Researcher: The target is a DUF427 domain-containing protein from Chloroflexota. Here is its sequence, then the 66-residue minibinder we start from.
Target: MVKLESDSSKPKVSIEYPNITITIEFAGVVVASTSRAIKVTATGMHSEYYIPSQDIKMQFLYPMHYSIWSKDNGKVTFWTLRIRGREAEAAAWSYFNPSPACRVIKDYISFEPISVDKYSLSA
Starting binder: RRRRRRRAILKILDRLRHMRYLYSNEDYKEILENFKENIIEEGESEEEIMAYIDEMIAEVEEEMEQ

Computed backbone of the complex, before any changes:
Amino acid sequence: MVKLESDSSKPKVSIEYPNITITIEFAGVVVASTSRAIKVTATGMHSEYYIPSQDIKMQFLYPMHYSIWSKDNGKVTFWTLRIRGREAEAAAWSYFNPSPACRVIKDYISFEPISVDKYSLSA
Amino acid sequence: RRRRRRRAILKILDRLRHMRYLYSNEDYKEILENFKENIIEEGESEEEIMAYIDEMIAEVEEEMEQ
């Protein structure tokens, strides 16, 4: 296991605006299609893509009562994806009050790739 | 239904394990404790779920003591 330099240290986070298109499909529907995703990478972790709600068919996303919260990172809301009688609980999440370093992703939504039928990136 | 609630909780916990190193030890412990309180408030009382969260908390507490 990799030990951090100090117990209170946070990993560094990088923010990128990649020139890609992300398409997400579930239950035969393109639920999100964006060229405006923000790529967030914490040191030593896989990158995550955050999508503006304008590029998401939000009628298929239902906020859960479950959330996570910390003083430094605020509240994270989890979303259930529901289309044509299929559900994927906690398939997505969004930050209401992200840390200052991640302010640009406020209310953007990231999807869990294994919870959807297709998660495509293309240049 | 109780089975759907259990599945949703376990998916969130799995996500938290995946994101472990996005957070400091103190933040991660706080997140787990707050989530445990949240699911109790929403009516979850299953001993196996509570024990699983308590194990995750104990793991981060061990890291904090090193």
How does the starting design sit?

Modeller: Two binder helices lie across the target. On helix 1, Ile12 and Leu16 cover the target's Tyr66, Phe78 and Ile68, while Arg4, Arg7 and Arg15 pair with its acidic Glu87, Glu89, Glu48 and Glu112. On helix 2, Ile31 and Phe35 rest on the target's Ile68, and Asn34 and Asn38 hydrogen-bond to the backbone of its Trp69 and Ser67. Both the structures and the binding effects we discuss are computed, not measured, so whether any design really binds is unknown.

Researcher: Step 1 is A8K/I12F, both on helix 1. Ala8 touches the target's Glu89, and Ile12 sits on Tyr66 and Phe78. Which direction does binding move?

Modeller: Downward, most likely, and by a large margin. The model no longer places the binder with any certainty, so there are no new contacts to read. A lysine near Glu89 looks reasonable on charge, but phenylalanine is bulkier than isoleucine and may not fit against Tyr66 and Phe78. The two mutations aren't separated, and the template stays as it was.

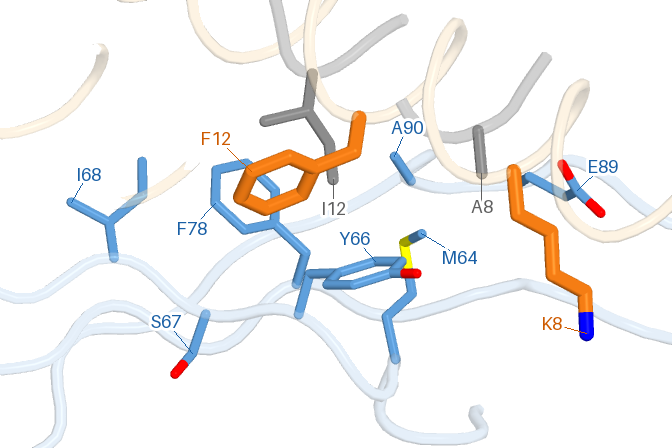
Close-up of A8K/I12F, old side chains gray, new ones orange and target residues blue, including Tyr66, Phe78 and Glu89. Dashes in these pictures mark polar contacts in a single prediction; some don't hold up in repeat predictions, and the text doesn't count them.

Researcher: Step 2 is K11R/E30Q. Lys11, on helix 1, hydrogen-bonds to the target's Ser115 and the backbone of Glu89. Glu30, on helix 2, lies on Ser70 and Lys71 and bonds to the Lys71 backbone. Is the pair likely to hurt the interaction?

Modeller: No, the interaction is predicted to stay about the same, and the template is kept. Arg11 and Gln30 both make weaker contact than the residues they replace, though the binder's Asp27 gains a hydrogen bond to the target's Ser70. That gain may offset part of the loss.

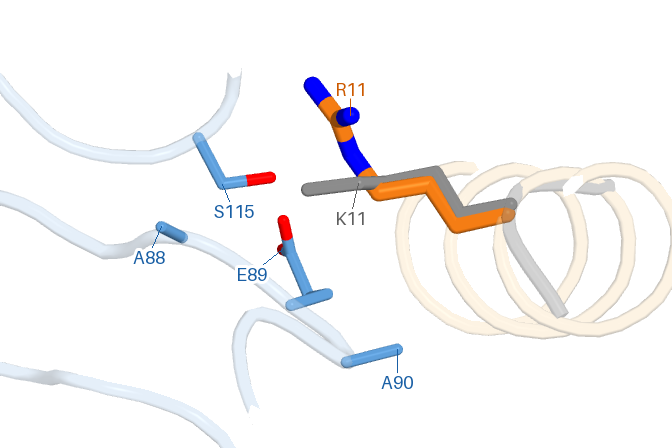
Close-up of K11R, with the target's Glu89, Ala90 and Ser115 among the residues drawn.

Researcher: Step 3 is R4Q, near the start of helix 1, where Arg4 forms a salt bridge with the target's Glu87. Does it leave the binder better or worse than the template?

Modeller: Neither; predicted binding looks about equal, so Arg4 stays. Glutamine has no charge, so the salt bridge goes and only faint contact with Glu87 and Glu89 remains. Perhaps a charge pair at this edge adds little overall.

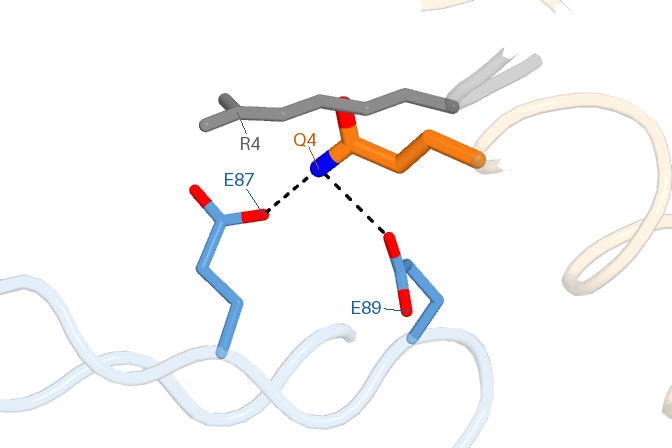
Close-up of R4Q beside the target's Glu87 and Glu89.

Researcher: Step 4 is E30Y, alone this time, on helix 2 above the target's Ser70 and Lys71. Does it leave binding intact, or change it?

Modeller: It changes it, for the better, by prediction, and Tyr30 joins the template. The side chain gives up its hydrogen bond to the Lys71 backbone but still covers Ser70 and Lys71. Elsewhere, the binder's Ile12 reaches the target's Met64, while Lys11 loses its bonds to Glu89 and Ser115. The broad tyrosine ring may make up for the lost polar contact.

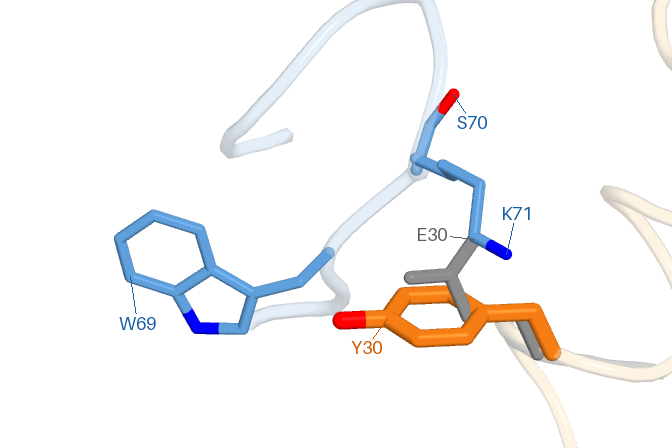
Close-up of E30Y over the target's Trp69, Ser70 and Lys71.

Researcher: Step 5 is Y23F/Y30E. Tyr23, in the loop between the helices, touches the target's Ser70 and hydrogen-bonds to Tyr95; the second mutation restores the original Glu30. Is this a step backward?

Modeller: Yes, predicted binding worsens, and the template keeps both tyrosines. Phe23 lacks the hydroxyl, so the bond to Tyr95 is gone, although the ring now meets the target's Asn73 and Val76. Glu30 makes only slight contact with Lys71. Either change could be responsible.

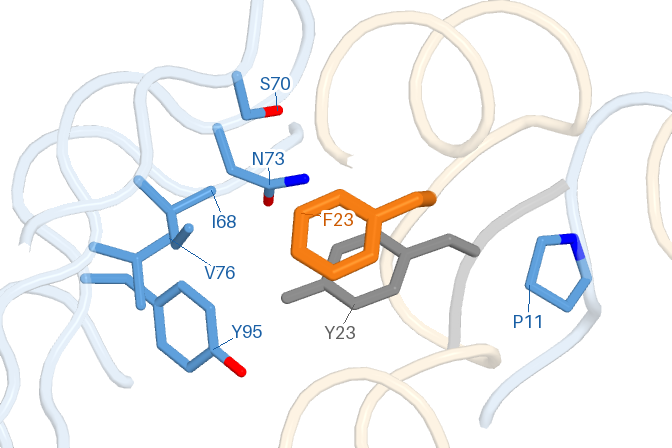
Close-up of Y23F near the target's Ser70, Asn73, Val76 and Tyr95.

Researcher: Step 6 is E44H, in the loop after helix 2, where Glu44 has no steady contact with the target. Which way does binding go?

Modeller: Downward, most likely, so Glu44 stays. His44 doesn't touch the target either, but the whole pose shifts: the binder's Leu16 comes off the target's Ile68, and Arg15 loses its salt bridge with Glu112. Arg5 gains one with Glu89. The contacts don't show why a change at this distance moves the binder.

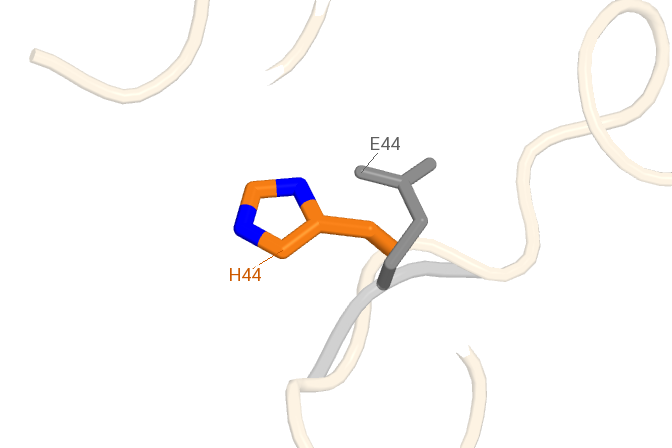
Close-up of E44H, with the old binder laid onto the new pose and no target residue close enough to be drawn.

Researcher: Step 7 is Y28N/I31F, both on helix 2. Tyr28 has no steady contact, while Ile31 sits on the target's Ile68 and Ser70. Does the pair hurt the interaction?

Modeller: No, it is predicted to help, and both mutations enter the template. Phe31 keeps Ile68 and Ser70 and adds the target's Trp69, Gly74 and Val76. Asn28 only grazes Lys10. The pose shifts too, costing Arg7 its salt bridge with Glu89 while Lys11 gains one with Glu112. The larger aromatic side chain probably suits this greasy patch, though the two mutations were not tested apart.

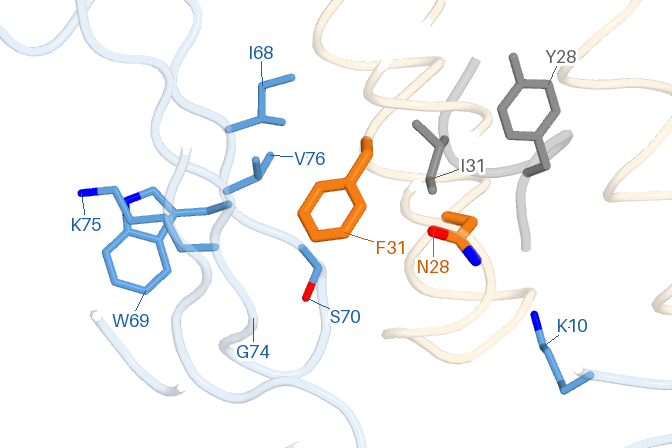
Close-up of Y28N/I31F, with the target's Lys10, Ile68, Trp69, Gly74 and Val76 among the residues drawn.

Researcher: Step 8 is E26Q, at the start of helix 2. Glu26 pairs with the target's Lys71 but also sits close to Asp72, which carries the same charge. Better or worse than the template?

Modeller: Neither; the prediction is about equal, and Glu26 stays. Gln26 makes no steady contact. Losing the attraction to Lys71 and the repulsion from Asp72 together may roughly cancel out.

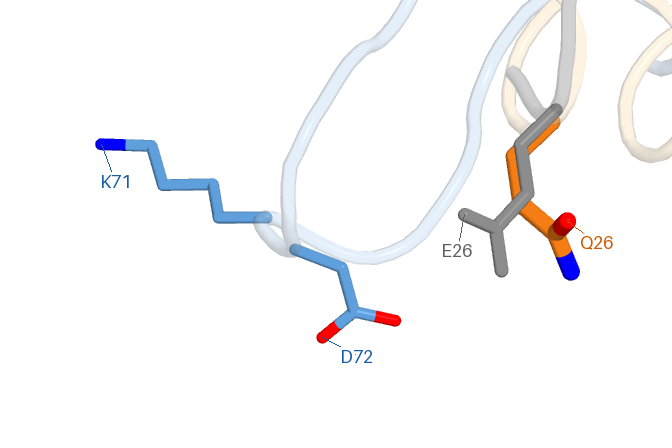
Close-up of E26Q beside the target's Lys71 and Asp72.

Researcher: Step 9 is R5F/A8Q on helix 1. Arg5 makes only light contact with the target's Tyr66, and Ala8 with Glu89. Is binding left intact?

Modeller: No, it changes for the worse, by prediction, and the template is unchanged. Yet the local contacts look richer: Phe5 lies on Tyr66, and Gln8 touches Met64 and hydrogen-bonds to Glu89. The contacts don't explain the decline, and nothing here separates the two mutations.

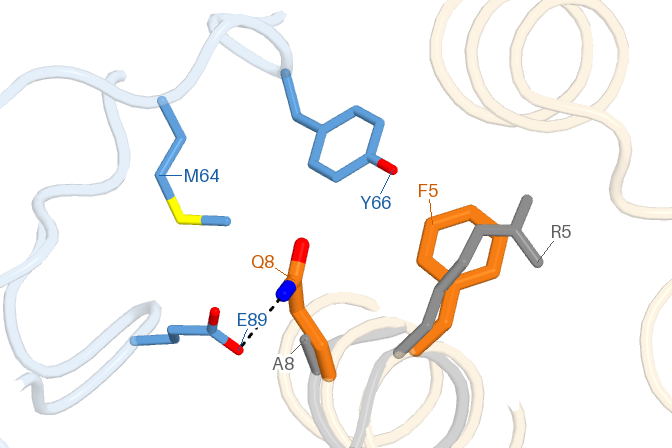
Close-up of R5F/A8Q with the target's Met64, Tyr66 and Glu89.

Researcher: Step 10 is K11L on helix 1. In the current pose, Lys11 has a salt bridge with the target's Glu112 and hydrogen bonds to Ser115 and the Glu89 backbone. Is it a step backward?

Modeller: No, more like standing still, by prediction, and Lys11 remains. Leu11 can't make those polar bonds and only skims Glu89, Ala90 and Ser115. The binder's Ile12 does gain contact with Ala90, and Asn38 with Tyr66, which may compensate.

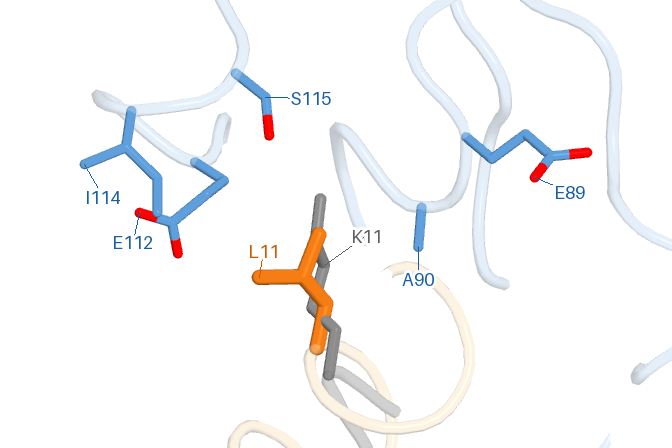
Close-up of K11L near the target's Glu89, Ala90, Glu112 and Ser115.

Researcher: Step 11 is R1S/Y30E. Arg1, at the loose front end, doesn't touch the target, and Tyr30 lies on Ser70 and Lys71. Which direction now?

Modeller: Upward, most likely, and the template takes both mutations. Ser1 still touches nothing. Glu30 keeps Ser70 and Lys71 and regains the hydrogen bond to the Lys71 backbone, while the binder's Leu22 gains the target's Ser99 and Ile105. With Phe31 now next door, glutamate may suit position 30 better than it did earlier, but R1S could also contribute.

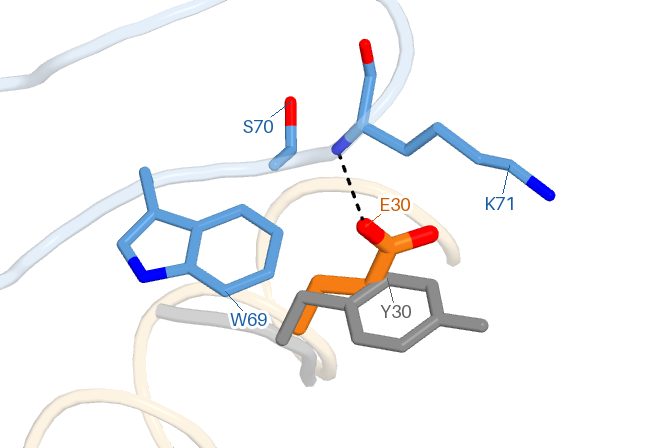
Close-up of Y30E over the target's Trp69, Ser70 and Lys71.

Researcher: Step 12 tries E44H again, on the new template. Glu44 still has no steady contact. Does it hurt the interaction?

Modeller: Yes, it likely hurts it, and badly, so Glu44 stays. His44 now hydrogen-bonds to the target's Tyr66, but the pose shifts: the binder's Leu16 leaves Phe78, Tyr21 leaves Val13, and Arg20 loses its backbone bond to Lys10. One new polar contact probably can't repay those losses.

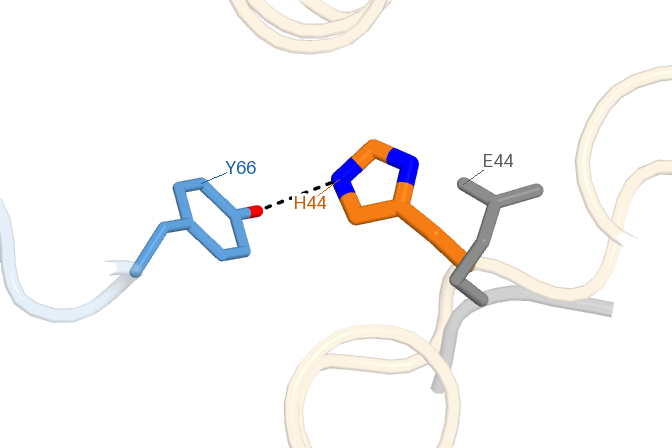
Close-up of E44H beside the target's Tyr66.

Researcher: Step 13 is Y21P/I39L. Tyr21, late in helix 1, fills a patch formed by the target's Pro11, Val13, Val40, Ala42 and Met45. Ile39, on helix 2, sits on Tyr66. Better or worse?

Modeller: Worse, by prediction, and neither is adopted. Pro21 keeps only Ala42, and the backbone hydrogen bonds from the binder's Arg20 and Tyr23 to Lys10 disappear. Leu39 still covers Tyr66. The small proline probably leaves the patch poorly filled, although the pair was tested only together.

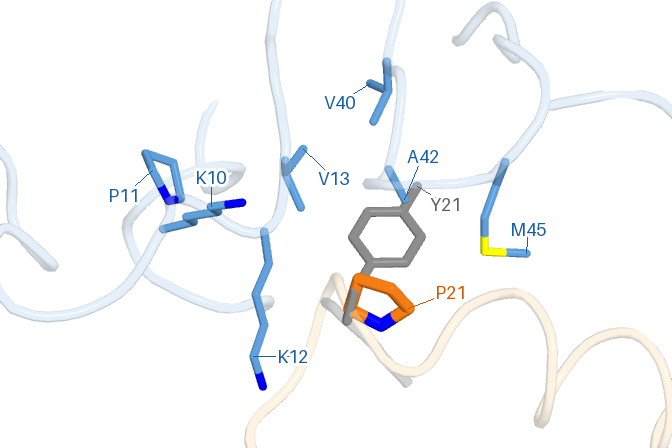
Close-up of Y21P, with the target's Pro11, Val13, Val40, Ala42 and Met45 among the residues drawn.

Researcher: Step 14 is I9L/E63Y. Ile9, on helix 1, lightly touches the target's Tyr66, and Glu63, on helix 3, lightly touches Lys10. Intact or changed?

Modeller: Changed, for the worse, and the predicted drop is large. The template stands. The binder can't be placed reliably, so no contacts explain the result. Tyr63 does give up a negative charge near Lys10, but neither mutation can be singled out.

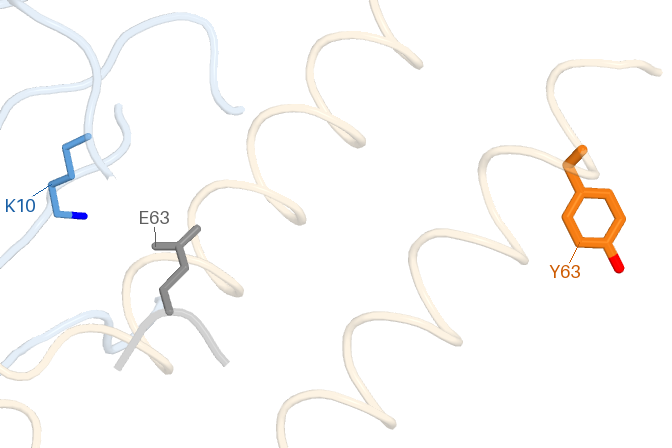
Close-up of E63Y, with the variant laid onto the earlier design's pose near the target's Lys10.

Researcher: Step 15 is F31W/N38S, both on helix 2. Phe31 covers the target's Ile68, Trp69, Ser70 and Val76, and Asn38 bonds to the Ser67 backbone. A step backward?

Modeller: Yes, predicted binding worsens sharply, and Phe31 and Asn38 remain. Oddly, Trp31 keeps its neighbours and adds Tyr95, and Ser38 keeps its backbone bond. Tryptophan's extra size may strain the fit, but the contacts don't show it, and N38S may share the blame.

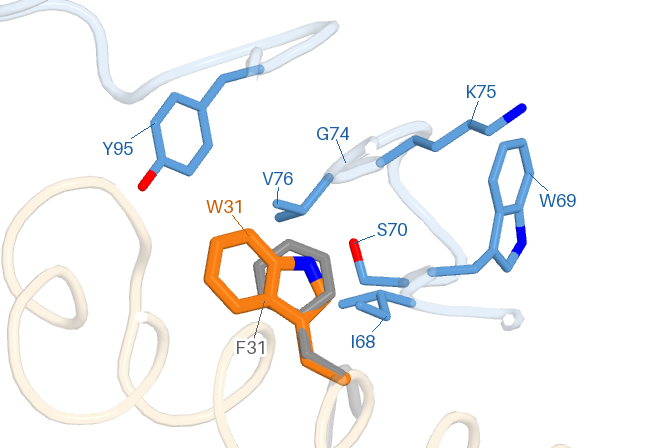
Close-up of F31W, with the target's Ile68, Trp69, Val76 and Tyr95 among the residues drawn.

Researcher: Step 16 is R4L/F35A. Arg4 now pairs with both Glu87 and Glu89, and Phe35, on helix 2, covers the target's Tyr66 and Ile68. Which direction?

Modeller: Downward, most likely, and far down, so the template is unchanged. Leu4 swaps its salt bridges for contact with Met64 and Tyr66, while Ala35 barely reaches Tyr66 and Ile68. Losing the large aromatic side chain at 35 probably matters, but R4L came with it.

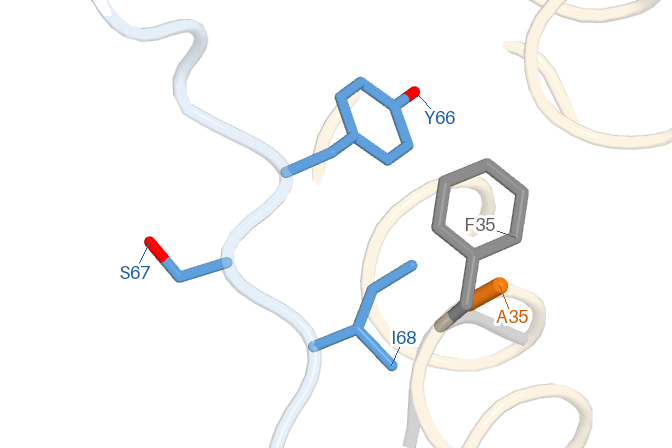
Close-up of F35A near the target's Tyr66, Ser67 and Ile68.

Researcher: Which design is the overall best, then?

Modeller: The template from step 11, predicted to bind far better than the start. It differs by R1S, Y28N and I31F, with position 30 back to glutamate.
Final binder: SRRRRRRAILKILDRLRHMRYLYSNEDNKEFLENFKENIIEEGESEEEIMAYIDEMIAEVEEEMEQ

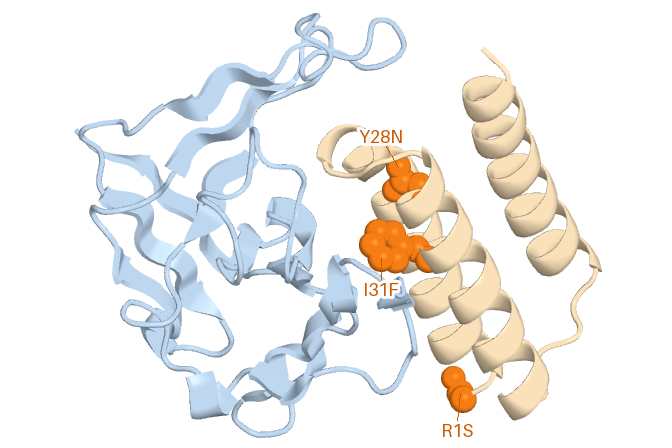
The whole final complex, target pale blue and binder pale orange, with side chains that differ from the start as orange spheres.

Researcher: What does this target want from a binder?

Modeller: The predictions favor a greasy core with polar bonds around it. Helix 2 carries much of it: phenylalanine at 31 over the target's Ile68, Trp69 and Val76, and phenylalanine at 35 over Tyr66 and Ile68. Asparagines at 34 and 38 hold the backbone of Trp69 and Ser67. On helix 1, Ile12 and Leu16 cover Tyr66, Phe78 and Ile68, Tyr21 fills the patch around Val13 and Met45, and Arg15 meets Glu48.

Some positions look forgiving. Leucine at 11 and glutamine at 4 or 26 change little, despite lost polar bonds. Position 30 depends on its surroundings: tyrosine helps in the starting design, yet the best design has glutamate there.

The predictions advise against histidine at 44, which does harm on both templates tried. They also caution against proline at 21, alanine at 35 and tryptophan at 31, though each was tested with a partner. And extra contacts alone are no guarantee: R5F/A8Q gains several and is still predicted to bind worse.